# Antibody substitutions against ribosomal protein bL17

The target is large ribosomal subunit protein bL17 from Polynucleobacter asymbioticus.

Target sequence: MRHGNGLRKLNRTSSHRLAMLRNMSNSLLEHEVIKTTLPKAKELRMVVEPLITLGKKDNLANRRLAFNRTRDRDIVTKLFTELGPRYATRPGGYLRILKFGFRHGDNAPMALVELVDRPEVEETAVVAE

Starting antibody Fv, numbered sequentially along each chain: VH: QVQLQESGPGLVKPSETLSLTCTVSGFSLSRFSLHWVRQAPGKGLEWLGVITNGVVDVYNTPFTSRLTISVDTSKNQFSLKLSSVTAADTAVYYCARASKDALLHWGQGTLVTVSS VL: EIVLTQSPDFQSVTPKEKVTITCRASQSLKIYLHWYQQKPDQSPKLLIKHISTLESGIPSRFSGSGSGTDFTLTINSLEAEDAATYYCQQSKELPFTFGQGTKLEIK

Here is the predicted structure of the unmutated complex.
């Protein structure tokens, strides 16, 4: 359950807003990068970082809780098998929000949101052999 | 071993489109950010834009109307296109791979001269 | 956008001396400040990331320090091959920006 205290108010009275945040969080967890407005980026952080923390302890209760929040089996699998272990020693701050200007028209501040410390496995020469 | 190499024409006429390719070897493009940076002769470094994980692009503000960065992940190639060039676009152009947000691997650079 | 101002623009230095280059940001960078070395006709080379973390393969005579808006690159006991232009760069927000550069020459 998201806490209202830390969330920016973005017309939060409807199931459409909850579905938007879930879809955005699933997109961020899948692609590990998303472009959005700065207010939405801050709200997205409040949703996604607890999910990554949840993924650090793999048990049935935590998997059920993650599924209730994401409604996506593949995202839950990634949270517990990949993202949780990736950040096991980091106490928090798994997302990085990079400001990048303003949207034309309404001048909304824009941001790039990405996961920090994405693994960069140094690969042997790719299939040039 | 990670390698980046820029290629493209050394000379472009004013008002035309500058088109460059960055060929990458040694890893998959789906897991990093590729940046374009340029340096006018005798001047400092200017960041042009980034494509992250092959899916999200962001451009420096002066270039948003003229610059396109794209990727062909099946060929490990990135492209830069800068339209409507002038003499002010004469520079050495670099592609660079970020590691944890610092620009770790750089291509050798390619000089593009804009001249009639 | 975040402006980075380096000091000095040029410095003529004697081998084995300590060299200090400063970088001042127009706003707080947290940890998102990096240092590069560029020799003539070469690509920039990452020296230090996140203020003080020395990149693999970089000699230990290079060090970085600072916080907030004020950062320093130090070369302890300069060597002849350290003659180059040095740039700071911020990655706190986009666009990434570089300082104007500091050129070191050997006397």
């Amino acid at each position: 359950m998201r806490h209202g205290n830390g969330l920016r108010k973005l017309n939060r009275t409807s199931s459409h807003r909850l579905a938007m945040l879930r879809n955005m969080s699933n997109s961020l967890l899948e692609h590990e990068v998303i472009k959005t407005t700065l207010p939405k980026a801050k709200e997205l952080r409040m949703v996604v970082e607890p999910l990554i923390t949840l993924g650090k302890k793999d048990n049935l209760a935590n998997r059920r809780l993650a599924f209730n929040r994401t409604r996506d089996r593949d995202i839950v699998t990634k949270l517990f098998t990949e993202l949780g272990p990736r950040y096991a020693t980091r106490p928090g701050g798994y997302l990085r929000i990079l400001k990048f200007g303003f949207r034309h028209g309404d001048n909304a501040p824009m941001a790039l949101v990405e996961l920090v410390d994405r693994p960069e496995v140094e690969e042997t020469a790719v299939v040039a052999e | 071993q990670v390698q980046l190499q820029e290629s493209g024409p050394g000379l472009v006429k004013p008002s035309e489109t500058l088109s460059l390719t960055c060929t990458v070897s040694g890893f998959s493009l789906s897991r990093f950010s590729l940046h374009w940076v340029r340096q006018a002769p005798g001047k400092g470094l200017e960041w042009l834009g980034v494509i992250t994980n092959g899916v999200v692009d962001v451009y420096n503000t002066p270039f948003t109307s003229r610059l396109t960065i794209s990727v062909d992940t099946s060929k490990n190639q990135f492209s830069l296109k800068l339209s409507s060039v002038t003499a002010a676009d004469t520079a050495v152009y670099y592609c660079a791979r970020a590691s944890k947000d610092a620009l770790l691997h750089w291509g050798q650079g390619t000089l593009v001269t804009v001249s009639s | 956008e975040i402006v980075l101002t380096q000091s000095p623009d040029f410095q003529s230095v004697t081998p084995k001396e300590k060299v200090t280059i400063t970088c001042r940001a127009s706003q707080s960078l947290k940890i998102y400040l990096h240092w590069y070395q560029q020799k003539p006709d070469q690509s920039p080379k990452l020296l230090i990331k996140h203020i003080s973390t020395l990149e693999s393969g970089i000699p230990s005579r290079f060090s970085g320090s600072g916080s907030g808006t004020d950062f320093t690159l130090t070369i302890n006991s300069l060597e002849a091959e350290d003659a180059a232009t040095y740039y700071c760069q911020q990655s706190k927000e986009l666009p990434f920006t570089f300082g104007q550069g500091t050129k070191l020459e050997i006397k």

All structures and binding changes described here are computed predictions, not measurements.

Round 1. Heavy-chain K100E + D101Y is expected to raise affinity for the target. In CDR-H3, Y101 gives up the aspartate's salt bridge to target R96 but lies against both R96 and L98, a surface suited to an aromatic ring. Heavy-chain E100 replaces a lysine that made little contact and sits near the like charge of target D117, which offers no obvious benefit. Neither substitution can be credited alone, and the pair becomes the current lead.

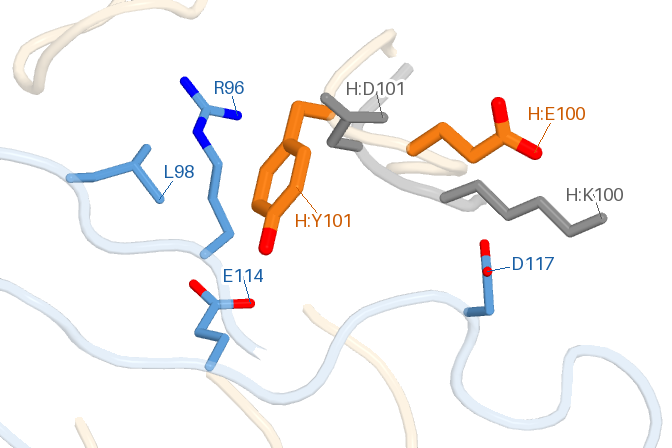
Heavy-chain K100E + D101Y beside target R96, L98, E114 and D117, with old side chains gray, new ones orange and target residues blue. Throughout, dashed lines are the polar contacts of just the one model drawn; some don't hold up in repeat predictions, and the text doesn't count them.

Round 2. Heavy-chain R31H + light-chain S91E appears, in the model, to impair binding. Histidine in CDR-H1 loses the arginine's salt bridge to target E122, while glutamate in CDR-L3 adds one to target R96. The antibody shifts, separating heavy-chain V56 from target L112 and heavy-chain Y101 from target L98. The new charge pair may not compensate for these losses, and the current lead stays.

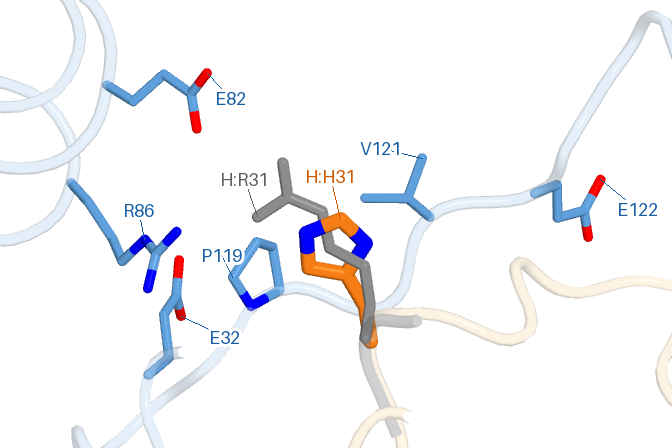
Heavy-chain R31H with target R86, P119, V121 and E122.

Round 3. Relative to the current lead, heavy-chain V56Q + light-chain Y32W + L94M is predicted to bind about the same. Glutamine in CDR-H2 keeps the valine's contacts with target V33, K35 and L112 and adds I34. Tryptophan in CDR-L1 still rests on target R96, and methionine covers target L98, F100 and L112 as leucine did. Each seems to do its predecessor's job, and none is kept.

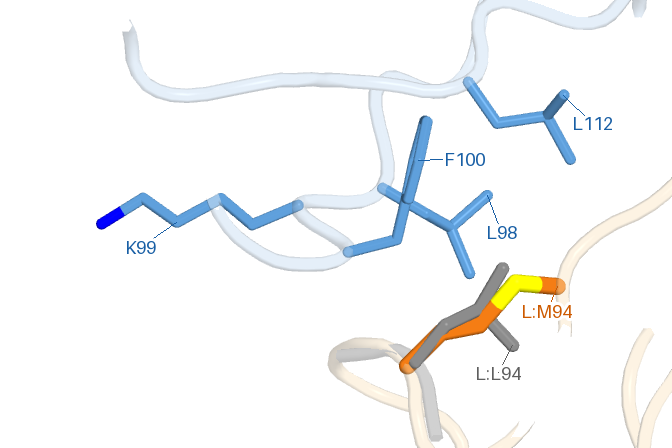
Light-chain L94M with target L98, K99, F100 and L112.

Round 4. Heavy-chain T52A + N53W + Y101F is expected to lower affinity sharply. In the current lead, heavy-chain T52 and N53 sit against target V33, and N53 hydrogen-bonds to the backbone of target H31. Shrinking one and greatly enlarging the other could spoil that fit. However, the variant cannot be placed reliably on the target, so the cause remains uncertain. It is discarded.

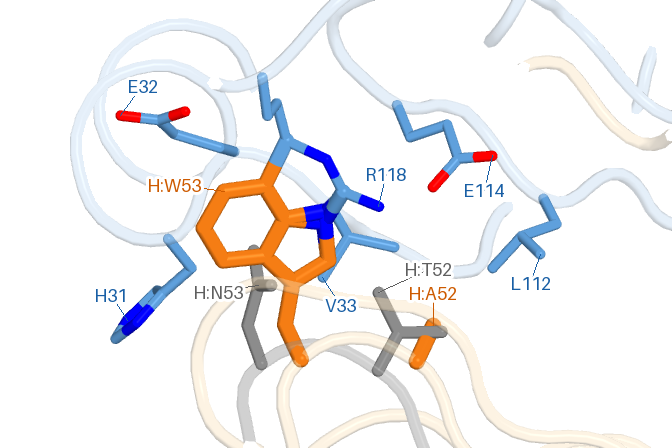
Heavy-chain T52A + N53W with target H31, E32, V33 and R118.

Round 5. Heavy-chain Y101D + light-chain K92Q appears to have little effect on modelled binding. The restored aspartate only grazes target R96, and the light-chain backbone at positions 91 and 92 no longer hydrogen-bonds to that arginine. The contacts do not explain why this costs so little, but the result cautions against crediting round 1 to tyrosine alone. The current lead is retained.

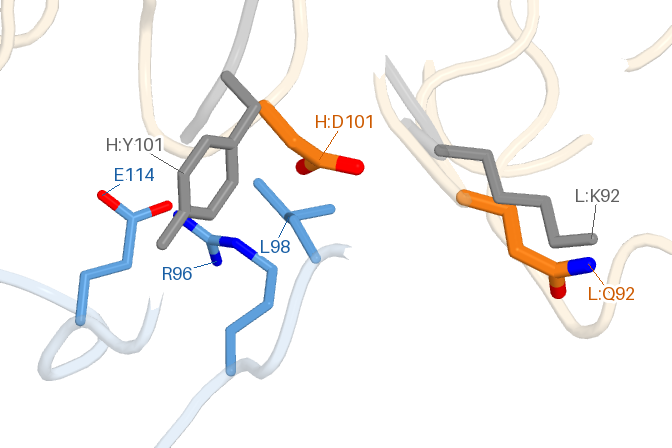
Heavy-chain Y101D + light-chain K92Q with target R96, L98 and E114.

Round 6. Compared with the current lead, heavy-chain S28Y + light-chain Y32E is predicted to bind similarly. The new CDR-H1 tyrosine reaches V121 and V126 in the target's C-terminal tail, where serine only brushed E122. The light-chain glutamate stays against target R96 and adds a salt bridge. Extra contacts need not mean a better design, and the pair is set aside.

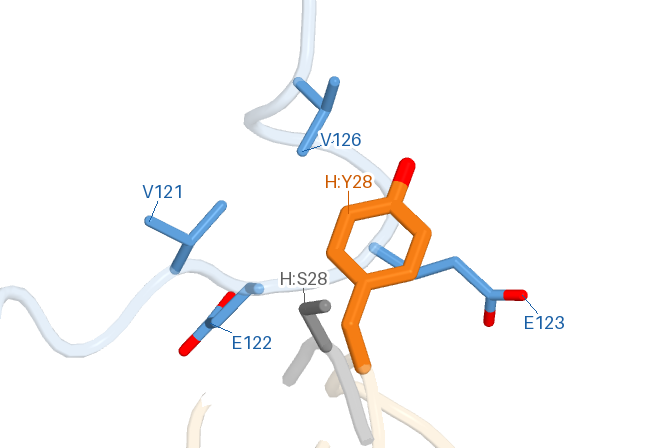
Heavy-chain S28Y with target V121, E122, E123 and V126.

Round 7. Heavy-chain V58I + light-chain E93D + L94F is expected to raise affinity. Isoleucine, one carbon larger than valine, extends the CDR-H2 contact from target F100 to L112. In CDR-L3, the shorter aspartate gains a hydrogen bond to the backbone of target K99, and phenylalanine adds packing against K99 to the existing contacts with target L98, F100 and L112. Together they plausibly fit these strands more snugly, and all three enter the current lead.

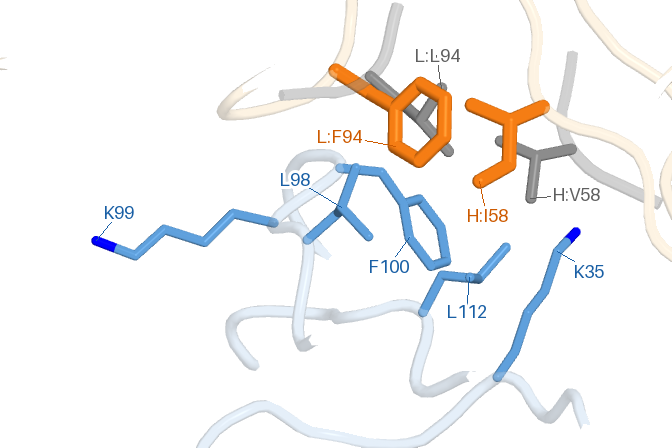
Heavy-chain V58I + light-chain L94F with target L98, K99, F100 and L112.

Round 8. Heavy-chain E100S + light-chain K92Q appears to leave computed binding unchanged. Serine removes the negative charge near target D117, while glutamine remains as marginal to target R96 and L98 as lysine was. The apparent repulsion probably matters little, and neither substitution is carried forward.

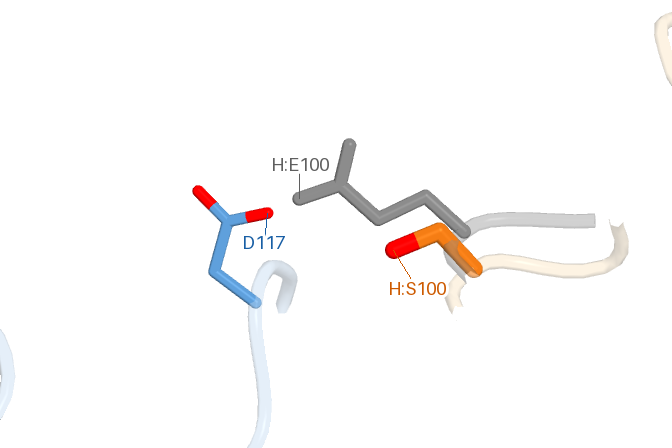
Heavy-chain E100S with target D117.

Round 9. Relative to the current lead, heavy-chain T52E + V56Y is predicted to bind slightly worse. Glutamate trades the threonine's contact with target V33 for a salt bridge to R118, and tyrosine reaches target L112 as well as V33 and K35. Their neighbours lose ground: heavy-chain N53 leaves target H31 and V33, and heavy-chain D57 loses its backbone hydrogen bond to target K35. Disturbing CDR-H2 may outweigh the additions, and the pair is dropped.

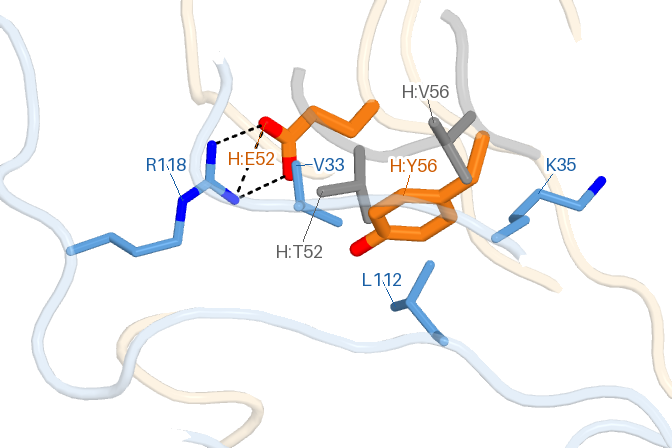
Heavy-chain T52E + V56Y with target V33, K35, L112 and R118.

Round 10. Heavy-chain G26N + E100R is expected to leave affinity intact. Asparagine finds no lasting partner where glycine skimmed target E122. The antibody repositions, and the charge reversal exchanges one like-charged neighbour, target D117, for another, target R90. With round 8, this suggests that heavy-chain position 100 has no strong charge preference. The current lead stands.

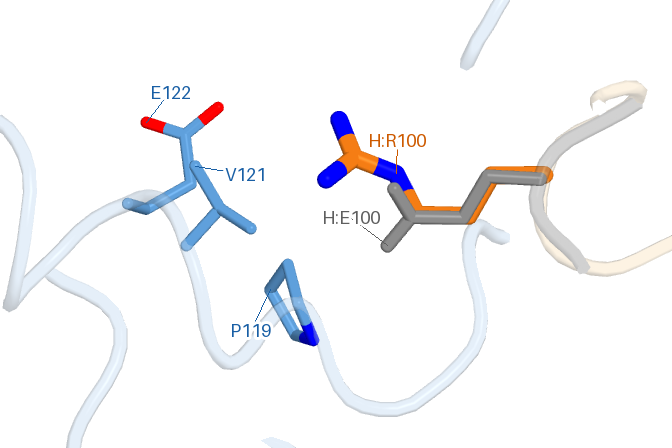
Heavy-chain E100R with target P119, V121 and E122, the old binder overlaid on the new pose.

Round 11. Light-chain K92Q + F94L appears to make little difference to predicted binding. Glutamine is again peripheral. Leucine covers less than phenylalanine but retains target F100 and L112 and the backbone-to-backbone hydrogen bond with K99. Light-chain D93 loses target K99 and heavy-chain I58 loses target L112, so the contacts gained in round 7 cannot fully explain that improvement. The variant is not adopted.

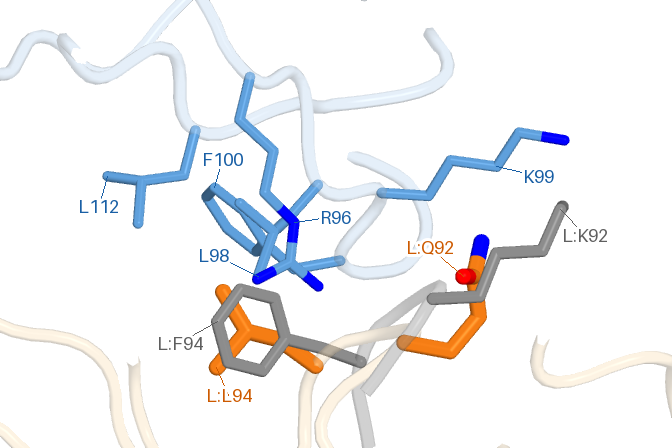
Light-chain K92Q + F94L with target R96, L98, K99, F100 and L112.

Round 12. Against the current lead, heavy-chain I58N + light-chain D93Y is predicted to bind far worse. A polar amide replaces the isoleucine lying on target F100 and L112, and a bulky ring replaces the aspartate bonded to the backbone of target K99. Either could disrupt this patch, but the model finds no dependable arrangement from which to read new contacts. Both are rejected.

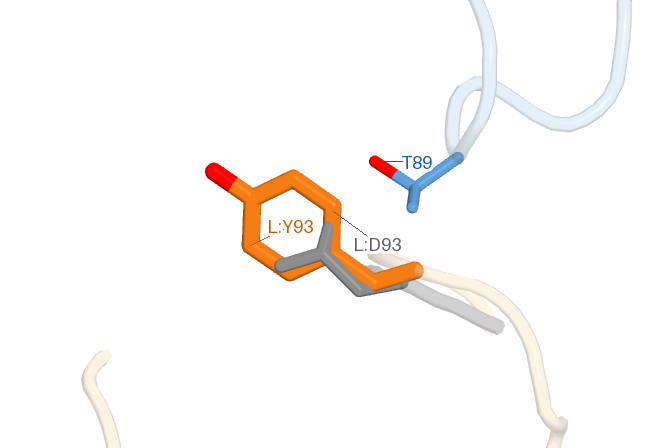
Light-chain D93Y with target T89, the old binder overlaid on the new pose.

Round 13. Heavy-chain S28P + T52V + light-chain Y32W appears to impair modelled binding. Proline only skims the target's tail, where serine had no stable contact, and valine and tryptophan keep their predecessors' partners, target V33 and R96 respectively. Yet the antibody moves, and light-chain F94 loses packing against target K99 and L112. A changed loop shape is possible, though the local contacts identify no culprit. The current lead stays.

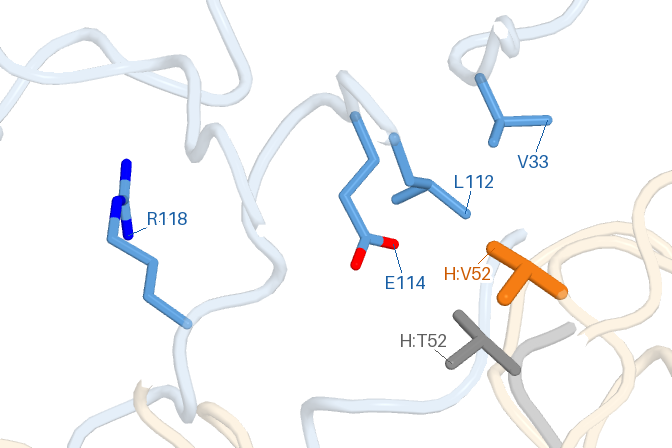
Heavy-chain T52V with target V33, L112, E114 and R118.

Round 14. Light-chain Y32W + F94L is expected to preserve affinity. Tryptophan takes the tyrosine's place on target R96, and leucine maintains contact with target L98, F100 and L112 and the backbone bond to K99. Heavy-chain D57 loses its salt bridge to target K35 without evident cost. Tolerance of tryptophan here points suspicion in round 13 toward the heavy-chain substitutions. Nothing is carried forward.

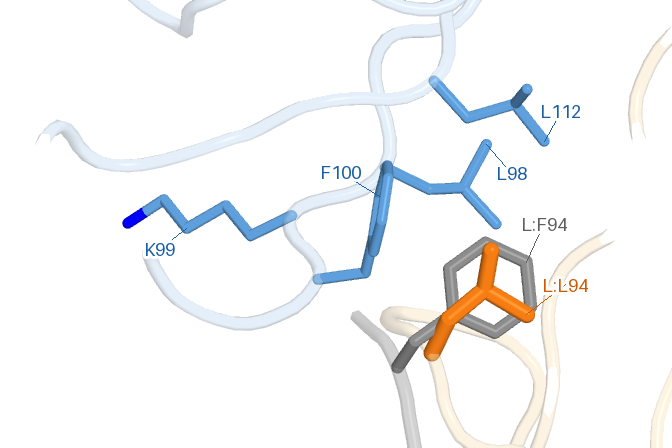
Light-chain F94L with target L98, K99, F100 and L112.

Round 15. Relative to the current lead, heavy-chain G26K + D57Q + I58N is predicted to bind much more weakly. The antibody shifts, and the lysine finds no steady partner. Glutamine keeps the backbone hydrogen bond to target K35 but cannot form the salt bridge, while asparagine retains target F100 and loses L112. I58N is shared with round 12, suggesting that this position needs a hydrophobic side chain, although neither round isolates it. The variant is discarded.

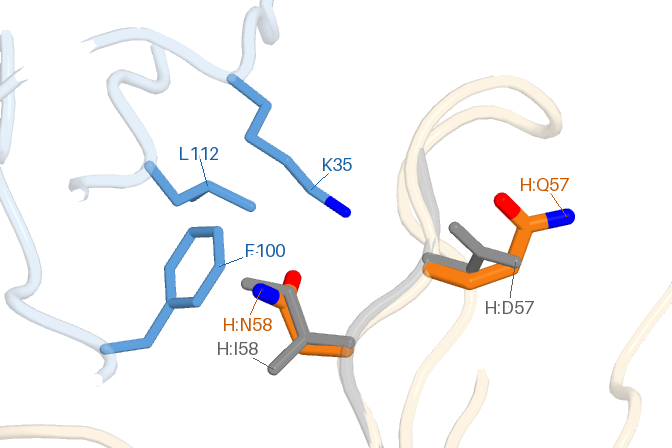
Heavy-chain D57Q + I58N with target K35, F100 and L112, the old binder overlaid on the new pose.

Round 16. Heavy-chain F32H + V55R appears to improve computed binding. Histidine in CDR-H1 largely relinquishes the phenylalanine's contact with target E120. In CDR-H2, where valine had no consistent partner, the longer arginine lies against target H31 and hydrogen-bonds to it. This added hold on a helix residue is a plausible source of the gain, though the substitutions are not tested apart. Both join the current lead.

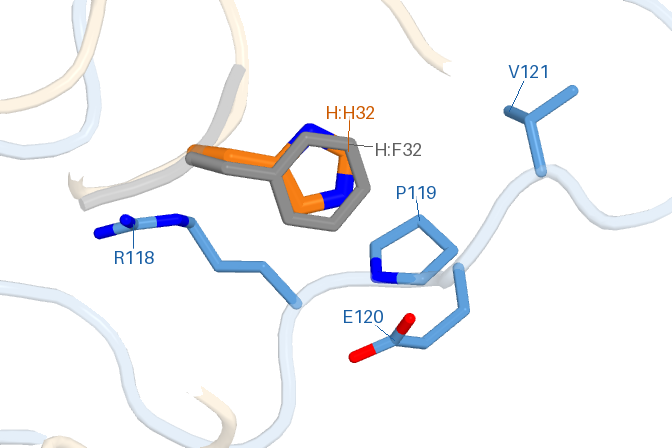
Heavy-chain F32H with target R118, P119, E120 and V121.

Round 17. Heavy-chain H32I + R97N + light-chain D93E is expected to lower affinity. Isoleucine restores packing against target E120, which asparagine only brushes in place of an unengaged CDR-H3 arginine. The longer light-chain glutamate loses the hydrogen bond to the backbone of target K99, and heavy-chain V56 loses target L112. Strand contacts may be giving way to less useful tail contacts, though the K99 bond was dispensable in round 11. The current lead is retained.

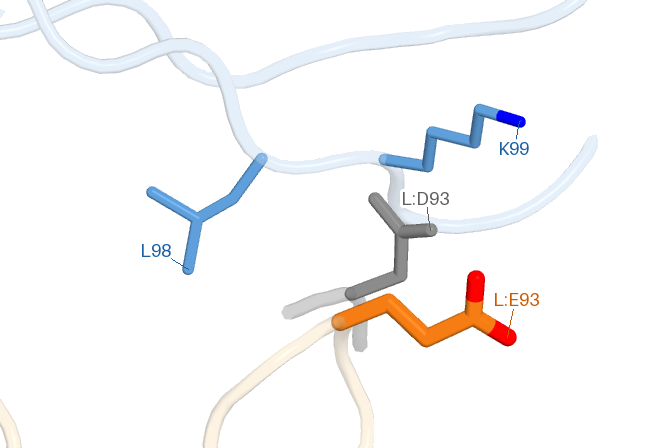
Light-chain D93E with target L98 and K99.

Round 18. Compared with the current lead, heavy-chain G26L + E100H + light-chain K92I is predicted to bind worse. Leucine reaches target E122 where glycine had no stable contact. Histidine, replacing a loosely engaged glutamate, rests on target D117 and R118 and bonds through its backbone to E120. Light-chain position 92 stays peripheral. These added contacts do not explain the decline, and the substitutions are dropped.

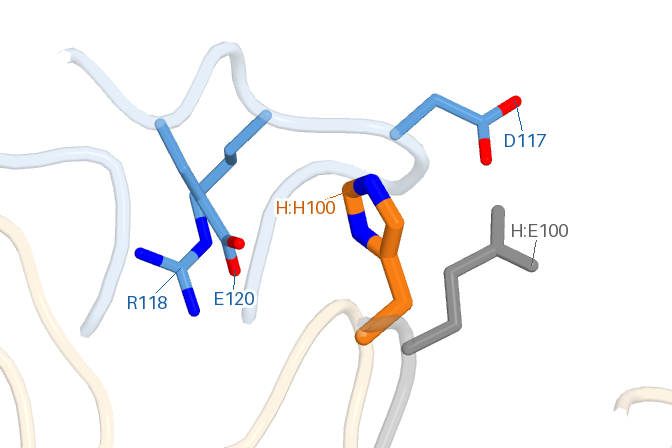
Heavy-chain E100H with target D117, R118 and E120.

The best design overall is the lead from round 16, carrying heavy-chain F32H + V55R + V58I + K100E + D101Y and light-chain E93D + L94F. It is predicted to bind far better than the start, with moderate confidence in the modelled interface.

Final sequence: VH: QVQLQESGPGLVKPSETLSLTCTVSGFSLSRHSLHWVRQAPGKGLEWLGVITNGRVDIYNTPFTSRLTISVDTSKNQFSLKLSSVTAADTAVYYCARASEYALLHWGQGTLVTVSS VL: EIVLTQSPDFQSVTPKEKVTITCRASQSLKIYLHWYQQKPDQSPKLLIKHISTLESGIPSRFSGSGSGTDFTLTINSLEAEDAATYYCQQSKDFPFTFGQGTKLEIK

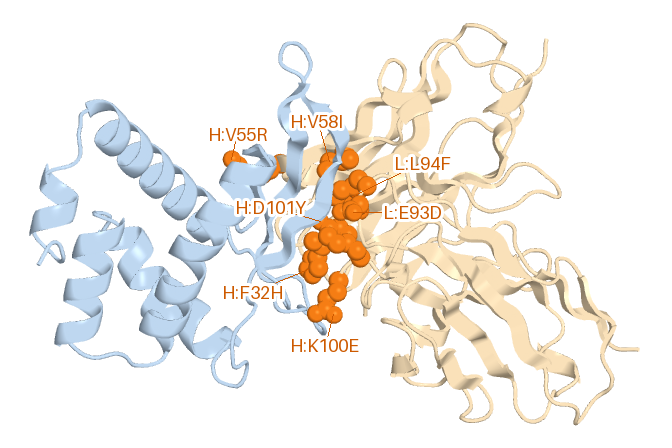
The final complex, with the target pale blue, the binder pale orange and side chains that differ from the start as orange spheres.

The predictions favor a binder that covers the target's strands with CDR-H2 and CDR-L3. The patch formed by target L98, F100 and L112 suits a hydrophobic residue such as isoleucine at heavy-chain 58, and phenylalanine, leucine or methionine at light-chain 94, whose backbone pairs with target K99. Aspartate is the best-supported choice at light-chain 93. Along target H31 to K35, the favored arrangement has heavy-chain T52, N53 and V56 against V33, heavy-chain D57 beside K35, and a long hydrogen-bond donor, heavy-chain R55, reaching H31.

Other positions allow more freedom. Light-chain 32 meets target R96 with tyrosine, tryptophan or glutamate. Heavy-chain Y101 contacts target L98 and hydrogen-bonds to E114 but is not shown to be essential, and heavy-chain 100 accepts either charge or serine.

Because the substitutions come in groups, the cautions are inferences. The predictions disfavor a polar residue at heavy-chain 58, reshaping heavy-chain 52 and 53, and possibly bulk at light-chain 93. Extra salt bridges and added contacts with the target's acidic tail bring no reliable predicted gain.